Nanobody substitutions at the surface of a MafI family immunity protein

The target is a MafI family immunity protein from Pseudomonadota, possibly a single domain of it. The site is a largely helical surface rich in glutamate and glutamine. The binder is a 124-residue nanobody, numbered sequentially along its chain. Every structure and every effect on binding described here is computed, not measured.

Target sequence: MENEIQRTIISLIQRFRGRLADELLDDYQSTAEHGEWGVAFENLCEQLFEFDVFPSEQEFQNICELGESMKIDPQKWCFLAPPKS

Starting nanobody: QVQLQESGGGLEQAGDSLRLSCAASGLNFELYPMGWFRQAPGKEREFVAYISPEGRLTYYTNSVKGRFTISRDNAKNTVYLQMNSLKPEDTAVYYCARLPLLGDYDLEEDYDYWGQGTQVTVSS

Predicted complex (target, then binder):
Amino acid sequence: MENEIQRTIISLIQRFRGRLADELLDDYQSTAEHGEWGVAFENLCEQLFEFDVFPSEQEFQNICELGESMKIDPQKWCFLAPPKS
Amino acid sequence: QVQLQESGGGLEQAGDSLRLSCAASGLNFELYPMGWFRQAPGKEREFVAYISPEGRLTYYTNSVKGRFTISRDNAKNTVYLQMNSLKPEDTAVYYCARLPLLGDYDLEEDYDYWGQGTQVTVSS
Repeated sequence: MENEIQRTIISLIQRFRGRLADELLDDYQSTAEHGEWGVAFENLCEQLFEFDVFPSEQEFQNICELGESMKIDPQKWCFLAPPKS
Repeated sequence: QVQLQESGGGLEQAGDSLRLSCAASGLNFELYPMGWFRQAPGKEREFVAYISPEGRLTYYTNSVKGRFTISRDNAKNTVYLQMNSLKPEDTAVYYCARLPLLGDYDLEEDYDYWGQGTQVTVSS
């Protein structure tokens, strides 16, 4: 599970290449590689909001699954939900 | 290592309600999303419903939206499918399944553990 969460967070971070600055994403990847998975996740979510990067439905599904699996307070990520169609 | 067992299927009349249960054994049930699929005679298995690990996110195929509700009780390691306003078109074998993190919720090949299925038959 722990190696799976780390790989999964890093995969999520890479998904946003081209939409957030590489410097930010490199920092979050390094944070995750050093075992700070929750910090990396929360930082990613904050910067997506700050820079108006809107996750797709699939990307939000991924964010929700990771947030829930890591038991992170939904207030740290739920604001990224795409509008209902 | 993970085992899933559906129950609650049966013969119903159109308009009736039925609740399916899926009991899970094995570690870490609460860390994974879950789904329900169904396979009607002569058709491919199709996605029915998805629920995230703590239940905050659910998805449904269009033909069941508003009639079916997926839920879970992580303390009991159980996923449910409440099926209201049943139609003959809902006749199928229903399967529960576990989705690894980041899998596509509507792609059956992404699910790694499957129950053996429970038959639901709806007559007019």

Each round is built on the best design so far, called the baseline, and is compared with it.

Round 1. L31R/S52F in the binder likely gives much poorer binding than the baseline. Leu31 in CDR1 rests against target Met1 and Ser69, while Ser52 in CDR2 hydrogen-bonds to target Glu68. The variant cannot be placed reliably on the target. Phenylalanine adds bulk and lacks serine's hydroxyl, but either substitution could be responsible.

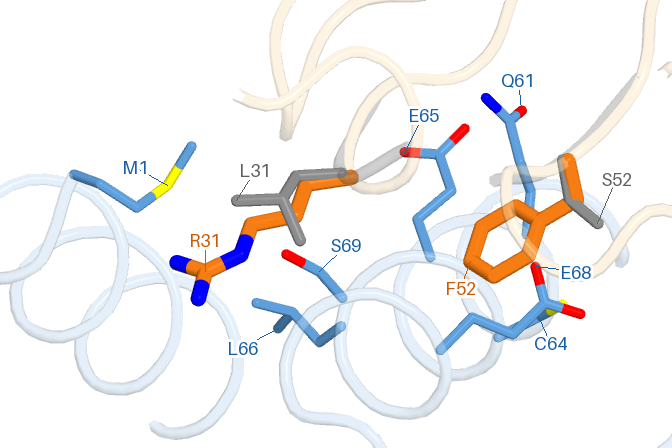
L31R/S52F laid onto the baseline pose near target Met1, Glu65, Glu68 and Ser69, with old side chains gray, new ones orange and target residues blue. Here and below, any dashes link polar atoms that lie close in one sampled model; the text follows the consensus of the predictions, so the two can differ.

Round 2. With L57I, the binder is predicted to bind less tightly. Leu57 in CDR2 lies against target Gln61 and Cys64, whereas the variant has no dependable binding pose. Isoleucine is similarly hydrophobic but branches closer to the backbone, so shape may matter here.

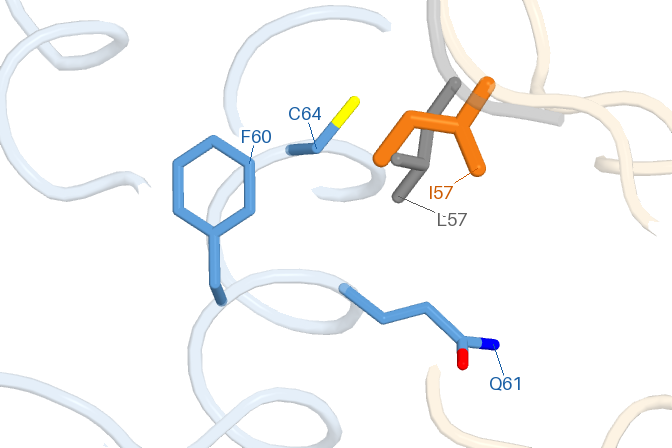
L57I beside target Phe60, Gln61 and Cys64.

Round 3. Y32A leaves predicted affinity about unchanged, and the baseline stays. Tyr32 in CDR1 contacts target Met1 and hydrogen-bonds to target Glu4. Alanine makes no consistent contact, which suggests that these interactions contribute little.

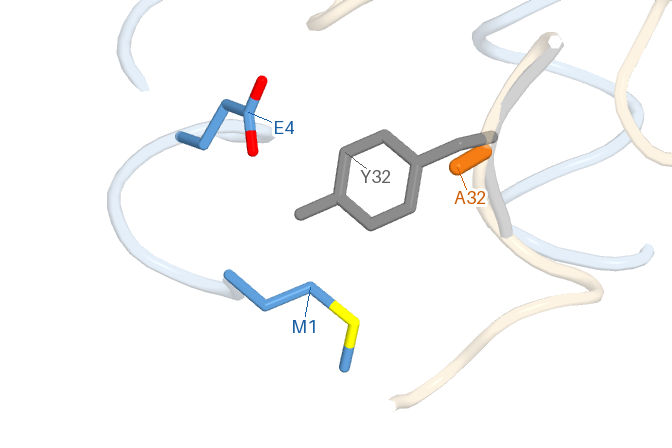
Y32A beside target Met1 and Glu4.

Round 4. The Y32R variant's modelled binding parallels the baseline, and the substitution is not kept. Arginine trades the tyrosine's contacts for a salt bridge with target Glu4. Together with the alanine result, this points to a tolerant position where charge pairing brings no clear benefit.

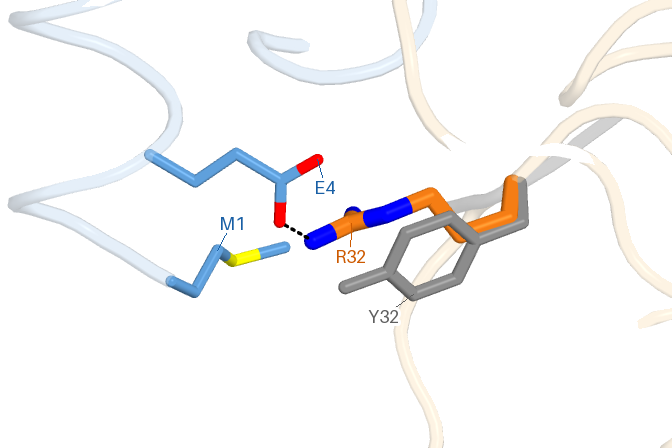
Y32R beside target Met1 and Glu4.

Round 5. In the D104E variant, predicted recognition of the target is about equal to that of the baseline, which is retained. Asp104 in CDR3 hydrogen-bonds to target Gln58, while the longer glutamate only grazes it. That bond appears dispensable.

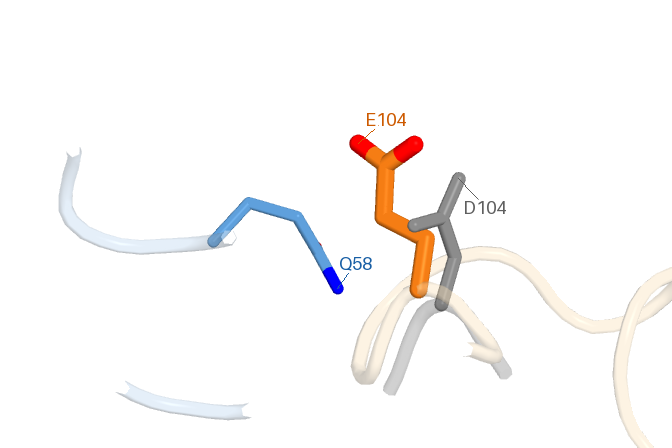
D104E beside target Gln58.

Round 6. Y50R/G55F likely makes a much poorer binder. In CDR2, Tyr50 lies against target Gln61 and hydrogen-bonds to target Glu65, and Gly55 just brushes target Glu68. No reliable complex emerges for the variant. Losing the tyrosine ring or restricting the loop's flexible glycine could each do harm, and this round cannot separate them.

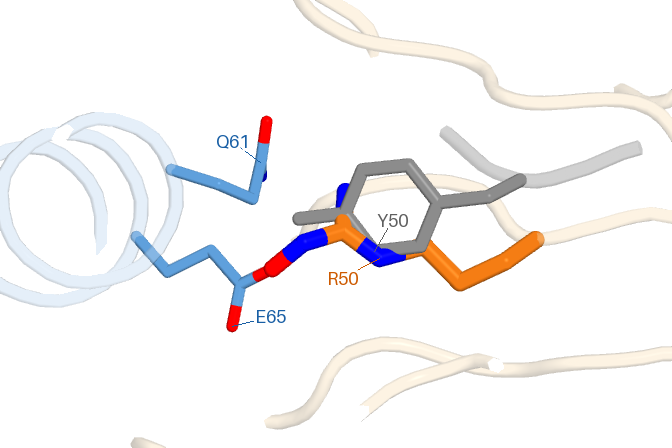
Y50R beside target Gln61 and Glu65.

Round 7. With Y105R, the binder is predicted to bind more tightly, and the variant becomes the baseline. Tyr105 in CDR3 leans on target Gln61, whereas arginine hydrogen-bonds to it. A backbone hydrogen bond between binder Gly103 and the same glutamine is lost. A long, positively charged donor plausibly suits this polar patch near target Glu57.

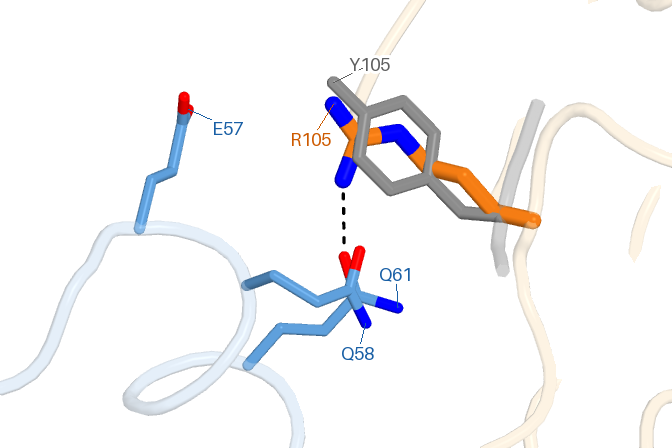
Y105R beside target Glu57, Gln58 and Gln61.

Round 8. L31A improves predicted affinity and is carried forward. Alanine keeps the leucine's contact with target Met1 and its backbone hydrogen bond to target Ser69, giving up only the packing against that serine. Neighbouring binder Glu30 gains a salt bridge with target Lys71. The smaller side chain may let CDR1 settle more favorably.

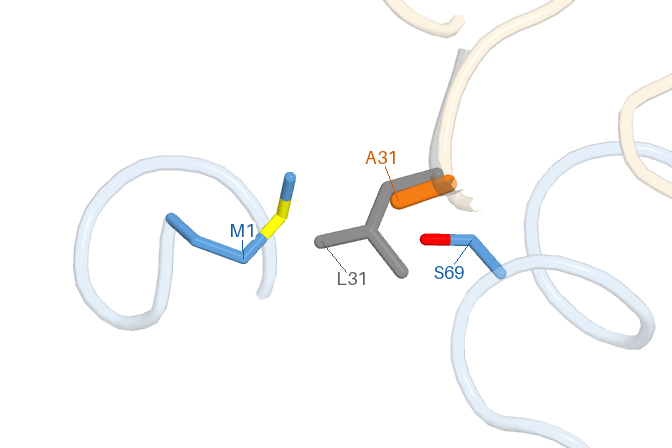
L31A beside target Met1 and Ser69.

Round 9. The R105L variant's modelled binding underperforms the baseline. The arginine's hydrogen bond to target Gln61 gives way to a marginal contact. Both leucine and the original tyrosine fare worse than arginine, consistent with a preference for a charged donor over nonpolar bulk.

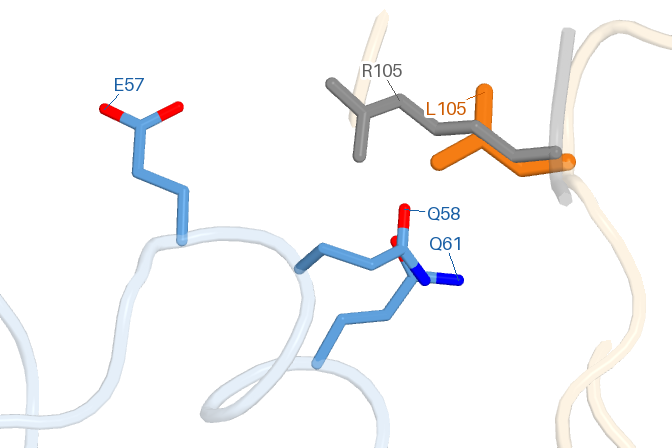
R105L beside target Glu57, Gln58 and Gln61.

Round 10. In the Y50R/S52H variant, predicted recognition is far poorer than in the baseline. The substitutions replace the hydroxyl groups that bond to target Glu65 and Glu68, and the binder's placement becomes uncertain. Every variant so far that alters binder Tyr50 or Ser52 fares very poorly, although none tests either residue alone.

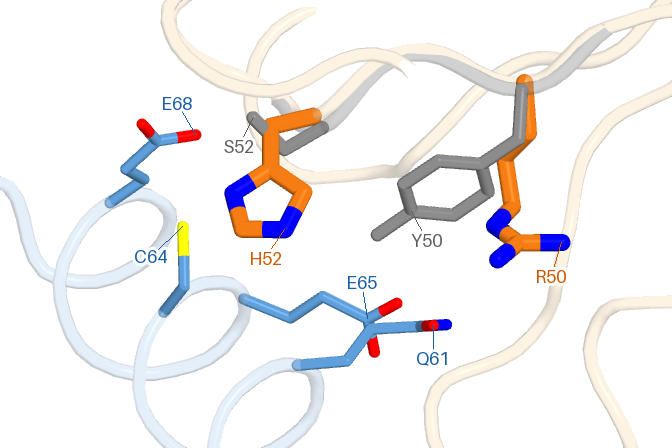
Y50R/S52H laid onto the baseline pose near target Gln61, Cys64, Glu65 and Glu68.

Round 11. E54D likely makes a poorer binder. Glu54 in CDR2 forms a salt bridge with target Lys71, and meets target Glu68 through packing and a backbone hydrogen bond. Aspartate retains the Glu68 contacts but loses the bridge, and its charge sits close to that acidic residue. It is probably too short to reach the lysine.

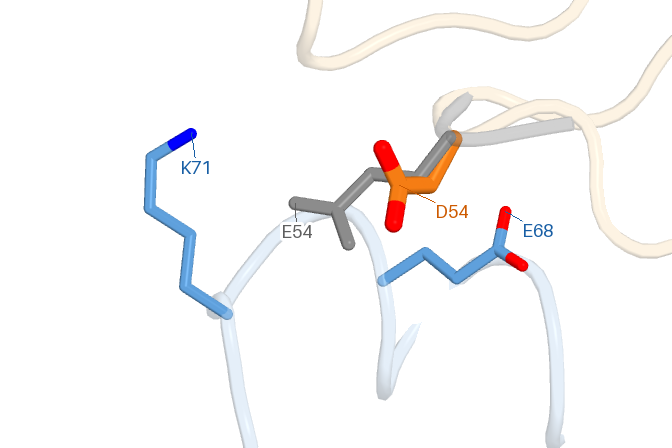
E54D beside target Glu68 and Lys71.

Round 12. With A31D, the binder is predicted to bind less tightly. Aspartate preserves the alanine's contacts with target Met1 and Ser69 and adds a salt bridge to target Lys71, but binder Glu30 loses its own bridge to that lysine. One ion pair thus replaces another, perhaps at the added cost of partly burying a charge.

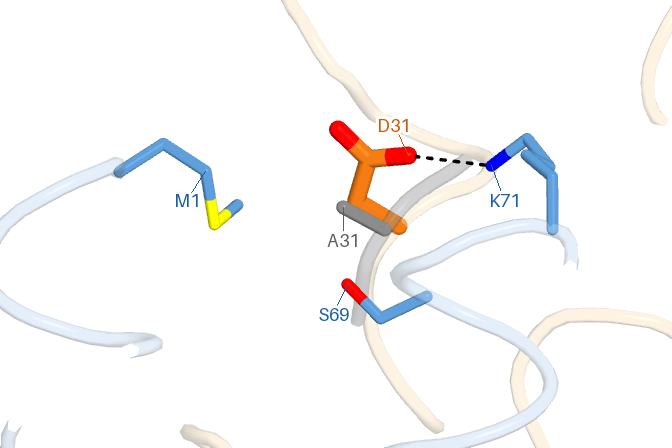
A31D beside target Met1, Ser69 and Lys71.

Round 13. E54R worsens predicted affinity. The contacts with target Glu68 persist, but the salt bridge to target Lys71 is replaced by two positive charges in close proximity. Both substitutions at binder position 54 lose this bridge, suggesting that glutamate's charge and length each matter.

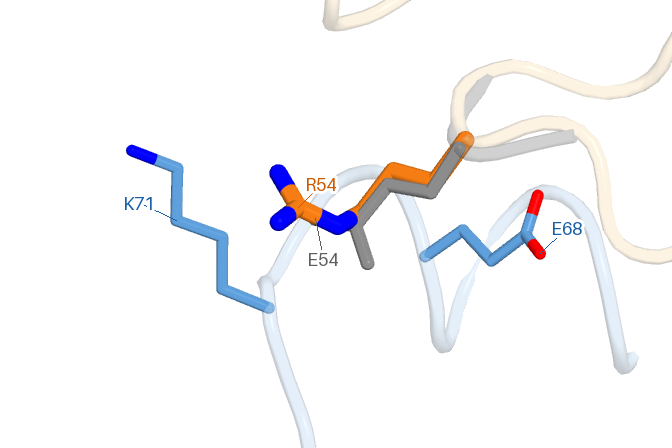
E54R beside target Glu68 and Lys71.

Round 14. The Y59L variant's modelled binding falls below the baseline. Tyr59 in CDR2 rests on target Glu57, while leucine makes only a glancing contact with target Gln61. Binder Leu57 also loses its contact with target Cys64. Binder Leu101 gains one with target Glu4, which apparently does not make up for the missing ring.

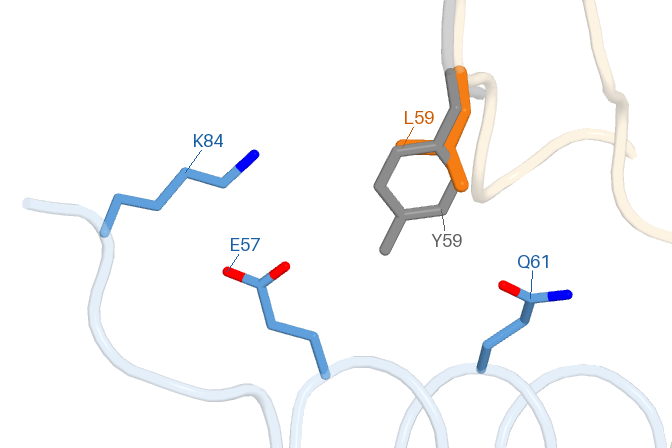
Y59L beside target Glu57, Gln61 and Lys84.

Round 15. In the L102N variant, predicted recognition is improved, and it becomes the baseline. Leu102 in CDR3 sits against target Thr8 and Asn62. Asparagine instead hydrogen-bonds to target Ser11 and Asn62, keeping the backbone bond to target Glu65. Binder Leu101 gains contacts with target Glu4 and Thr8, while binder Asn28 and Arg56 lose theirs with target Met1 and Pro74, respectively. An amide probably matches these polar surroundings better than a hydrocarbon does.

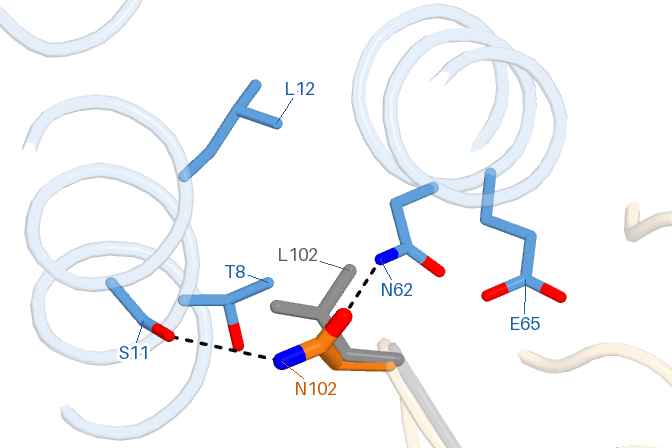
L102N beside target Thr8, Ser11, Asn62 and Glu65.

Round 16. Y32W/R56Y likely makes a better binder, and both substitutions are carried forward. Trp32 keeps the packing against target Met1 and Glu4 but loses the hydrogen bond. In CDR2, Arg56 contacts target Cys64 and Trp77; tyrosine extends this to target Phe60, Pro74 and Cys78 and retains the backbone bond to target Glu68. Elsewhere, binder Gly55 gains a backbone bond to Glu68, and binder Glu30 and Leu101 pick up target Met1 and Ile5, respectively. The Glu30 salt bridge, the Ala31 backbone bond and Leu101's contact with target Glu65 are lost. A ring in this hydrophobic patch is a plausible source of the gain, but neither substitution is tested alone.

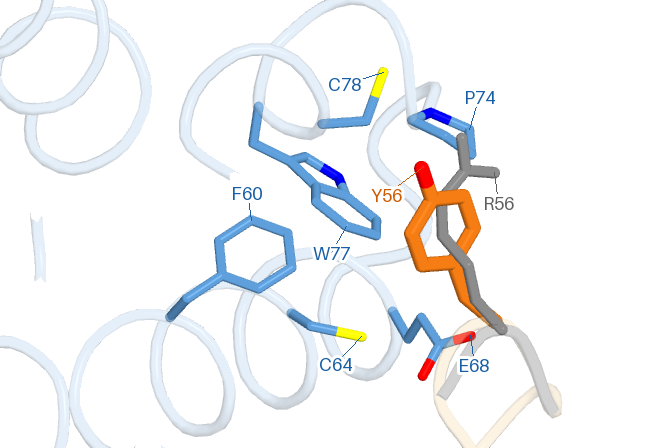
R56Y beside target Phe60, Cys64, Glu68, Pro74, Trp77 and Cys78.

Round 17. With Y56L/L101I, the binder is predicted to bind far less tightly. Leu56 keeps the backbone bond to target Glu68 but reaches only Trp77 in the target's hydrophobic patch, and binder Gly55 loses its bond to Glu68. In CDR3, Leu101 lies against target Glu4, Ile5 and Thr8; isoleucine still meets Thr8 and makes a backbone bond with Glu4, but no longer reaches Ile5. Reduced packing at either position, or both, may explain the drop.

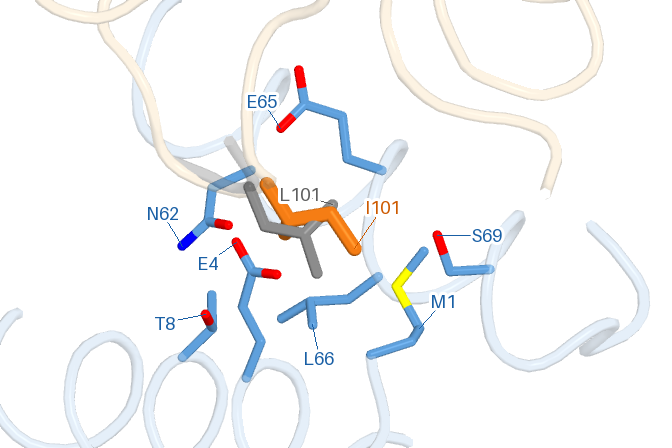
L101I beside target Met1, Glu4, Thr8, Asn62, Glu65, Leu66 and Ser69.

The best design overall comes from round 16 and carries L31A/Y32W/R56Y/L102N/Y105R. It is predicted to bind far better than the starting nanobody, with a confidently modelled interface.

Final nanobody: QVQLQESGGGLEQAGDSLRLSCAASGLNFEAWPMGWFRQAPGKEREFVAYISPEGYLTYYTNSVKGRFTISRDNAKNTVYLQMNSLKPEDTAVYYCARLPLNGDRDLEEDYDYWGQGTQVTVSS

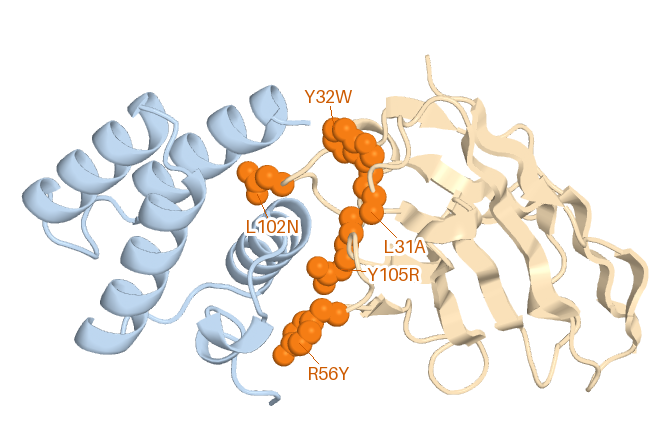
The final complex, with the target pale blue, the binder pale orange and side chains that differ from the start as orange spheres.

The predictions favor an interface anchored by CDR2 along the target helix bearing Gln61, Glu65 and Glu68. Binder Tyr50 and Ser52 supply hydroxyls to the two glutamates, Glu54 reaches target Lys71, Leu57 fits against target Cys64, and Tyr59 covers target Glu57. An aromatic residue at binder position 56 appears to suit the hydrophobic patch around target Trp77, although the evidence for positions 50, 52 and 56 comes only from paired substitutions.

In CDR3, the predictions favor a small amide at 102 facing target Asn62, and arginine at 105, which in the final model bonds to target Gln61 and pairs with target Glu57. Binder Leu101 provides packing against the target's first helix. In CDR1, a small neutral residue is preferred at 31, while position 32 tolerates varied side chains, as 104 in CDR3 tolerates either acid.

The predictions argue against a shorter or positive side chain at binder position 54, aspartate at 31, isoleucine at 57, and leucine at 59 or 105. They also caution, from paired changes only, against larger or basic residues at 50, 52 and 55, and against combining leucine at 56 with isoleucine at 101.